User: The target is GcvH, the glycine cleavage system H protein of a Clostridiaceae bacterium, and the binder is a nanobody.

Target: MAIVKEDLLYTRSHEWVRFADGLATIGITDYARNELGELVFAEAVSSGRRVVPGQSVGAIESVKVAADILSPLTGEIVESRTEIGDELDQLTADPYAVWFVVIRPDHLSELDDLMDAAAYEDFCASEG

Starting nanobody: QVQLVESGGGLVQAGGSLRLSCAASGRTDIISRMGWFRQAPGKERESVAAIYLYFRSAHYADSVKGRFTISRDNSKNTVYLQMNSLKPEDTAVYYCAARLPALFRPAGEYDYWGQGTQVTVSS

Computed backbone of the complex, before any changes:
């Protein structure tokens, strides 16, 4: 069973979100990392770009599959982890330590649509 | 919901250059990746180049590295393939393709395809 952190919010597309000090930090969950397997590529969208829910804020590829990292929020990317493509081993080892982007949300109410850890665990079990 | 139209193909002498364009229309706001593929007679379709639309990382087939460049004009929803130092082996129908955001799909799968444009390189 994939590791799920209690202090984060989660999306149905398997991003984790840490909300602190008015900013939302986005990465991929351990579930997503397990599903990808051996990673060969990762990149984050540059800061300064505006996004809405469902738009890509980054990409990650393994030997066989690729996935987009989707924004759960409307807002501006205020920080981008430009070195993430050089950190694939770290991302594999602990996906909660290696974020992709930080978003300044336009609408904090969009966070209410995200799952807490317990809801995310139930969601992953139902995906089975 | 996404339509792709290629242009810029034609006949060119070996050593020459050609620039292909792919115009995307419809729900272009949700496209995450676009690419160019080619298929020569009697061969399987192969990836040539790809680009993620929200950052400028590009991927190239080994056979075209250093000669072909993929790029994008954000204001026009258009992706280009600049083909330099063309060889007769580059003769093929070139297809533009677009990929929507996806979870855990094969890296080479694309959702929308153009009609193709013929590139012929004479010796």
């Amino acid at each position: 069973m994939a590791i799920v952190k209690e202090d984060l919010l989660y999306t149905r597309s398997h991003e984790w979100v840490r909300f602190a000090d008015g900013l939302a930090t986005i990465g991929i969950t351990d579930y997503a990392r397990n599903e990808l397997g051996e990673l060969v590529f990762a990149e984050a969208v540059s800061s300064g770009r505006r996004v809405v829910p469902g738009q890509s804020v980054g990409a990650i590829e393994s030997v066989k599959v690729a996935a987009d990292i989707l924004s759960p929020l409307t807002g501006e990317i205020v920080e981008s982890r430009t070195e993430i493509g050089d950190e694939l081993d770290q991302l594999t080892a602990d996906p909660y330590a290696v974020w992709f982007v930080v978003i300044r949300p336009d609408h904090l109410s969009e966070l209410d649509d995200l799952m807490d850890a317990a809801a995310y665990e139930d969601f992953c079990a139902s995906e089975g | 919901q996404v339509q792709l139209v290629e242009s810029g193909g034609g006949l060119v002498q070996a050593g020459g250059s050609l620039r292909l364009s792919c115009a995307a229309s419809g729900r272009t706001d949700i496209i995450s990746r676009m690419g160019w593929f080619r298929q020569a007679p009697g061969k399987e379709r192969e990836s040539v180049a790809a680009i993620y639309l929200y950052f400028r990382s590009a991927h190239y087939a080994d056979s075209v590295k250093g000669r072909f460049t993929i790029s994008r004009d954000n204001s026009k929803n258009t992706v280009y393939l600049q083909m330099n130092s063309l060889k007769p082996e580059d003769t093929a129908v070139y297809y533009c393709a677009a990929r929507l955001p996806a979870l855990f799909r094969p890296a080479g799968e694309y959702d929308y395809w153009g009609q193709g444009t013929q590139v012929t390189v004479s010796s």

Where does it sit?

Advisor: Mainly on the target's strands around F41 to A44 and G58 to L70, reaching H14 and helical residues A32, E35 and L36. Numbering is sequential along each chain, with no antibody scheme. Every structure and binding effect here is a model's prediction, untested by any assay.

User: Binder Y52, in CDR2, rests on target F41 and A59 and hydrogen-bonds to E61. How does Y52S alter recognition?

Advisor: Predicted recognition worsens sharply. The model cannot settle on a bound arrangement, so there are no contacts to read. Serine is probably too short to replace either the ring or its hydroxyl.

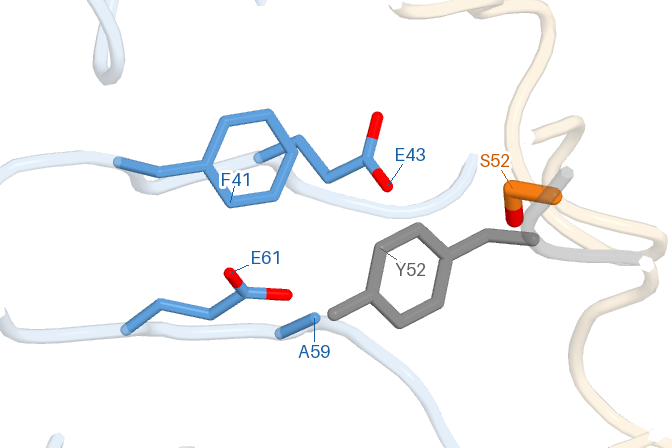
Y52S beside target F41, E43, A59 and E61, with the old side chain gray, the new one orange and target residues blue. The close-ups each come from a single predicted structure, whose polar contacts are dashed; some don't hold up in repeat predictions, and the text doesn't count them.

User: Would Y52R, replacing that same tyrosine, disrupt binding?

Advisor: Yes, modelled binding weakens. Arginine touches target F41 and forms a salt bridge with E61, but misses A59, and binder S32 loses its hydrogen bond to target D68. Charge pairing apparently cannot replace the ring's fit.

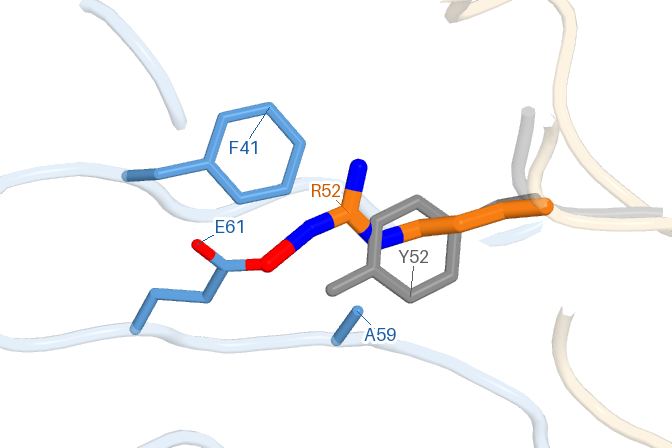
Y52R with target F41, A59 and E61.

User: Binder F104, in CDR3, nestles among target H14, A32, E35, L36 and A67, its backbone bonded to A66. What's the likely effect of F104W?

Advisor: Likely a loss in binding. Tryptophan keeps most neighbours but loses A67 and the backbone bond, while binder P101 leaves target L70. The larger ring may push the loop out of position.

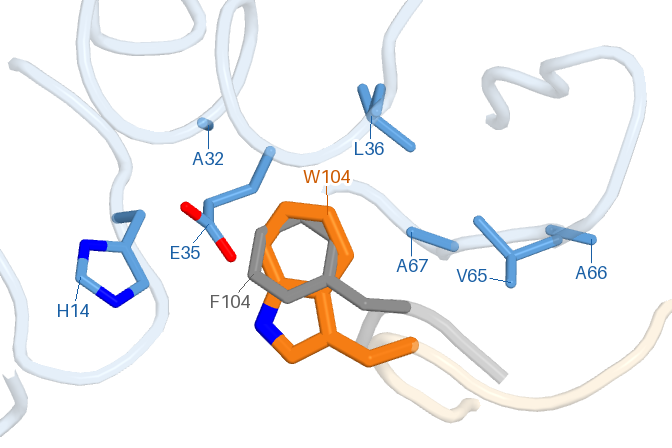
F104W among target H14, A32, E35, L36, A66 and A67.

User: Binder R33, in CDR1, forms a salt bridge with target E61. Give me a call on R33K: keep, cut, or indifferent?

Advisor: Keep; predicted binding improves, making this the current lead. Lysine preserves the bridge. Binder A107 gains contact with target V65, while binder D29 loses a backbone hydrogen bond to target Q55. The slimmer cation may let CDR3 settle closer.

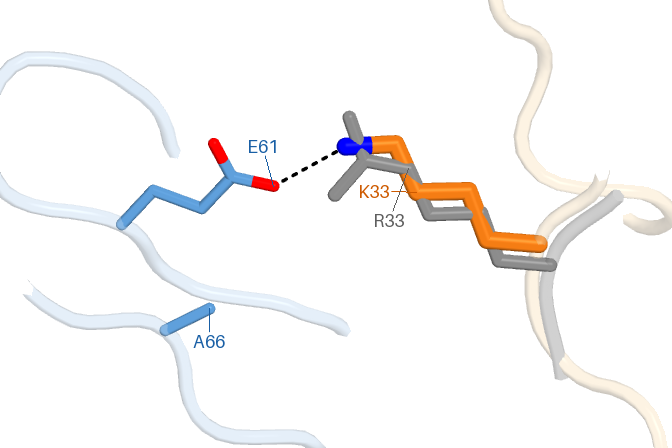
R33K with target E61 and A66.

User: Binder P106, in CDR3, only grazes target K64. Claim: P106L binds better than the current lead. Agree or disagree?

Advisor: Disagree; it is predicted to bind worse. Leucine merely brushes target K64 and V65. The D29 bond returns and binder H59 meets target F41, so contacts don't explain the loss. Proline's rigidity may support the loop.

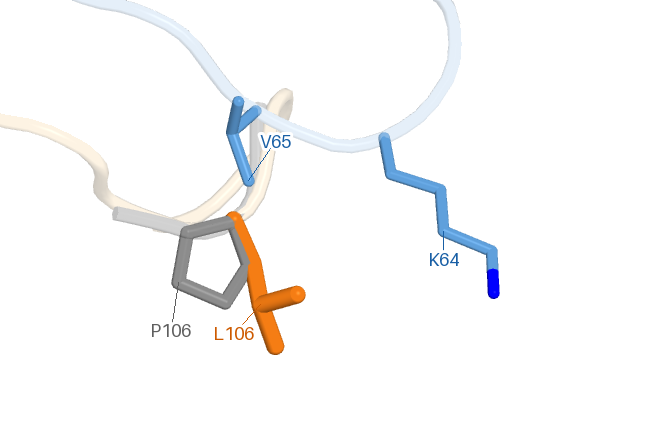
P106L near target K64 and V65.

User: Back to binder F104, in its pocket between target H14 and L36. How does F104N alter recognition?

Advisor: Computed recognition worsens. Asparagine keeps the backbone bond to target A66, but of the pocket residues it touches only E35. Together with tryptophan, this suggests the pocket suits a nonpolar group about phenylalanine's size.

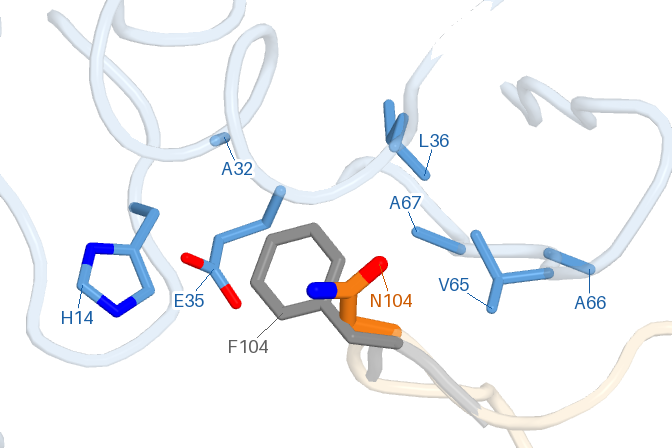
F104N among target H14, A32, E35, L36, A66 and A67.

User: Binder F55, in CDR2, lies against target E43, A44, V45, G58 and A59. Would F55Y disrupt binding?

Advisor: Yes, severely, in the prediction. Tyrosine trades packing against A59 for a hydrogen bond to its backbone. Fitting a hydroxyl into this snug, largely nonpolar spot may cost more than the bond repays.

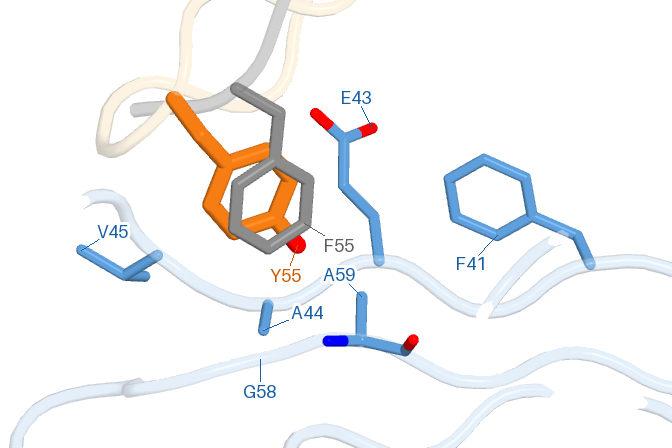
F55Y with target E43, A44, V45, G58 and A59.

User: Binder A107, in CDR3, touches target V65 and shares a backbone hydrogen bond with K64. What's the likely effect of A107L?

Advisor: Likely a gain in binding, so it joins R33K in the current lead. Leucine retains the bond and spreads across target E61, K64, V65 and A66, plausibly covering surface alanine leaves bare. Binder H59 also meets target F41, though that happens in weaker candidates too.

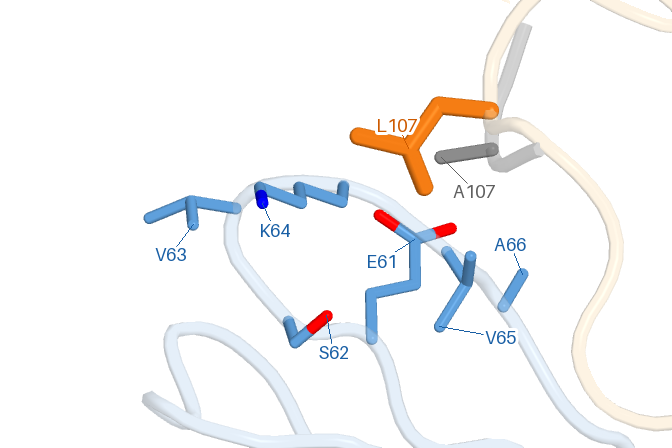
A107L with target E61, K64, V65 and A66.

User: Binder P101, in CDR3, sits against target D68 and L70. Keep, cut, or indifferent on P101K?

Advisor: Cut; modelled binding worsens. Lysine holds both contacts and adds a hydrogen bond to the backbone of target G54, so the contacts offer no explanation. Confining a long, charged side chain here may be costly.

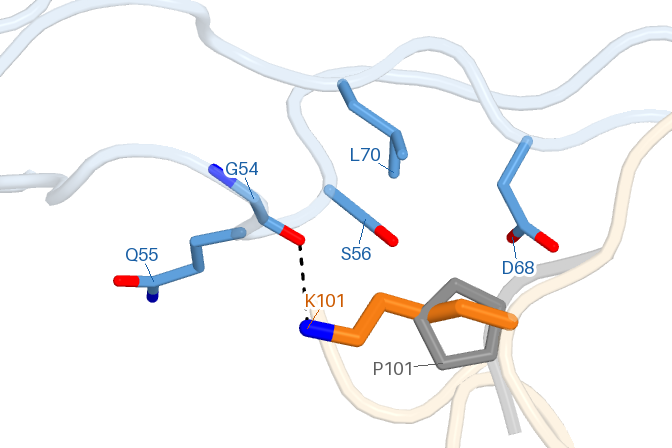
P101K with target G54, D68 and L70.

User: Binder F55 again, on the target patch around V45 and A59. Claim: F55L beats the current lead. Agree or disagree?

Advisor: Agree, it is predicted to bind better, and the current lead now carries R33K, A107L and F55L. Leucine gives up target G58 and A59, keeps E43, A44 and V45, and adds F41. Binder S57 gains a backbone hydrogen bond to target E43. A smaller hydrophobic group seems to seat CDR2 better.

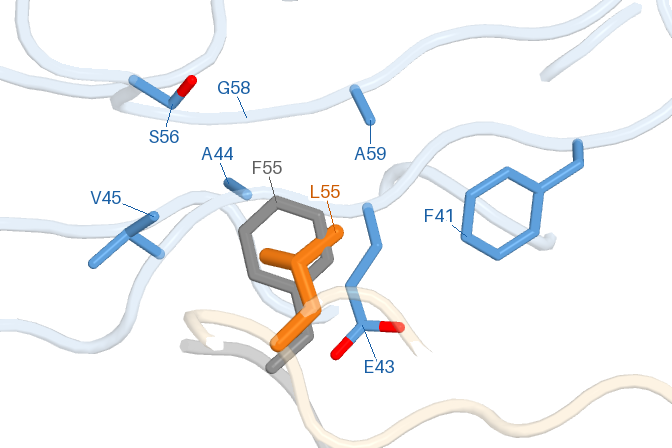
F55L with target F41, E43, A44, V45, G58 and A59.

User: Binder R56, in CDR2, makes a backbone hydrogen bond to target E43. How does R56K alter recognition?

Advisor: Predicted recognition is essentially unchanged, and the current lead stays. Lysine keeps the bond, which probably depends little on which cation is present.

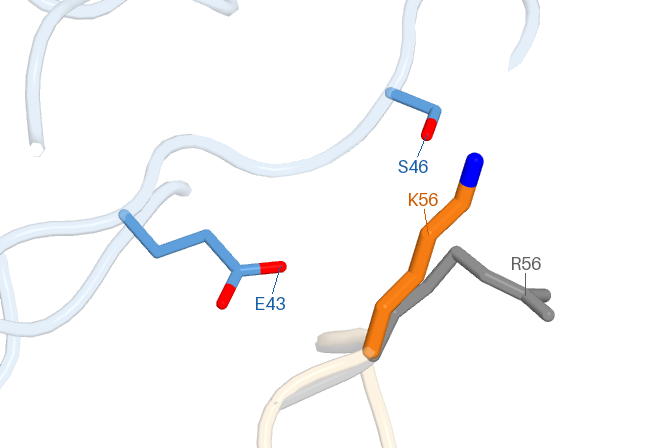
R56K near target E43 and S46.

User: Binder L55 contacts target F41, E43, A44 and V45. Would L55N disrupt binding?

Advisor: Yes, computed binding falls steeply. Asparagine hydrogen-bonds to target S46 and the A44 backbone, but stops packing against F41 and A44, and binder R56 and S57 lose their backbone bonds to target E43. As with tyrosine, new hydrogen bonds seem a poor exchange for a nonpolar fit.

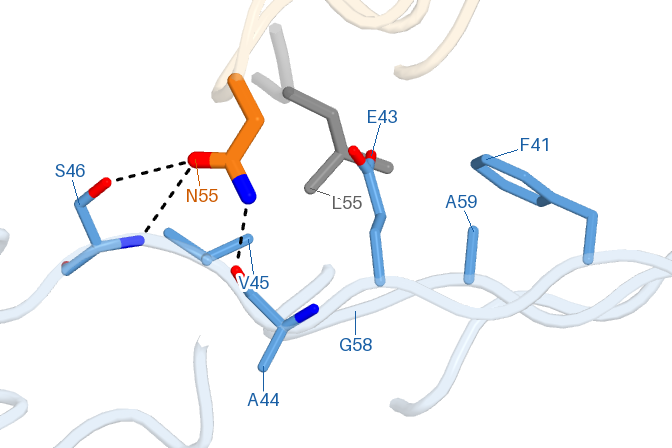
L55N with target F41, E43, A44, V45 and S46.

User: Binder Y54, in CDR2, leans on target R49. What's the likely effect of Y54F?

Advisor: Likely no real change in binding, so tyrosine stays. Phenylalanine leans on R49 too, suggesting the hydroxyl adds little.

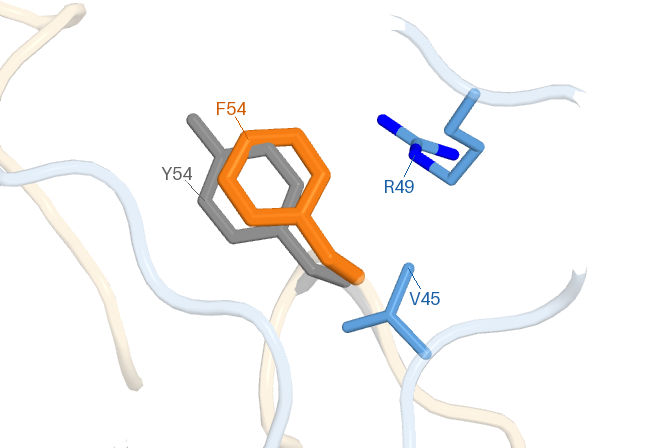
Y54F with target V45 and R49.

User: Returning to binder P101, against target D68 and L70, what's your call on P101A?

Advisor: Indifferent; predicted binding is flat, and proline stays. Alanine keeps D68 but loses L70. Elsewhere, gains such as binder Y54 meeting target V45 may offset losses such as binder L55 leaving target F41. A small side chain seems easier to accommodate than lysine.

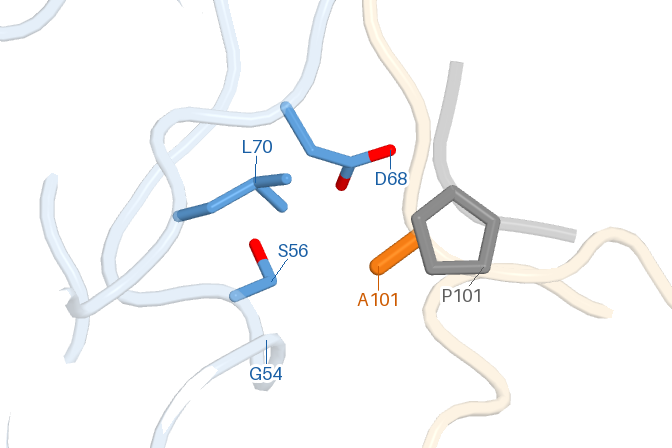
P101A with target D68 and L70.

User: Binder L100, in CDR3, scarcely reaches target D68. Claim: L100F binds better than the current lead. Agree or disagree?

Advisor: Disagree; it's about equal in the model, so leucine stays. Phenylalanine also only skims D68, probably leaving its extra bulk outside the interface.

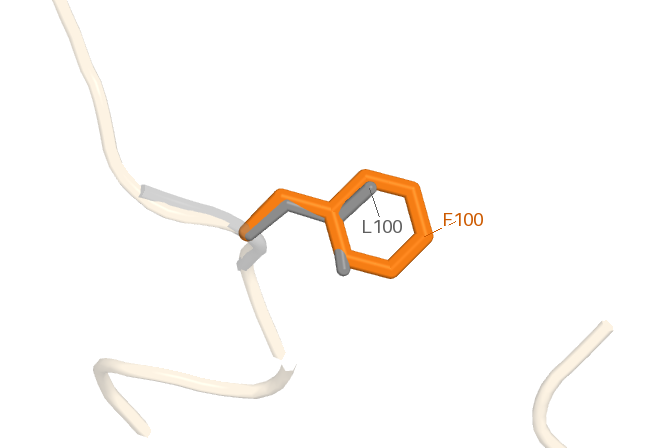
L100F, with no target residue close enough to be drawn.

User: Which design comes out best overall?

Advisor: The one with R33K, F55L and A107L. It is predicted to bind far better than the start, with a confidently modelled interface.

Final nanobody: QVQLVESGGGLVQAGGSLRLSCAASGRTDIISKMGWFRQAPGKERESVAAIYLYLRSAHYADSVKGRFTISRDNSKNTVYLQMNSLKPEDTAVYYCAARLPALFRPLGEYDYWGQGTQVTVSS

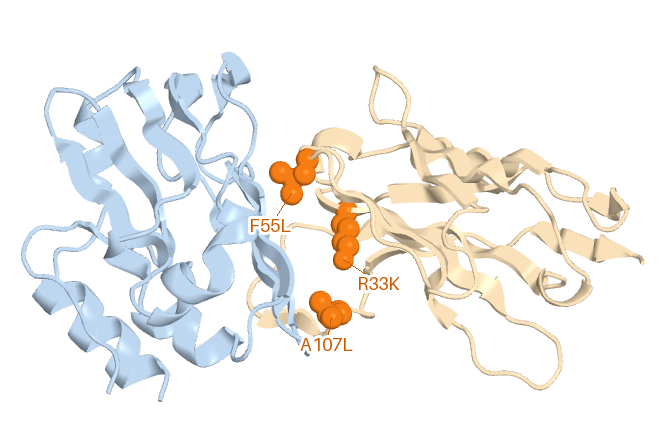
The final complex, with the target pale blue, the binder pale orange and side chains that differ from the start as orange spheres.

User: What does this target want from a binder?

Advisor: The predictions favor well-sized nonpolar side chains supported by backbone hydrogen bonds. In CDR2, that means tyrosine at binder position 52, spanning target F41, A59 and E61, and leucine at 55 against target F41 and E43 to V45. In CDR3, they favor phenylalanine at 104 in the pocket by target H14 and L36, and leucine at 107 over target E61 and K64 to A66, while the loop's backbone pairs with target K64, A66 and D68. At binder position 33, lysine is preferred to arginine opposite target E61.

Binder positions 54, 56 and 100 tolerate the conservative swaps tried, and 101 accepts alanine. The predictions argue against serine or arginine at 52, polar groups at 55, tryptophan or asparagine at 104, lysine at 101 and leucine in place of P106. An added hydrogen bond or salt bridge does not by itself signal a gain here, especially when it costs close packing.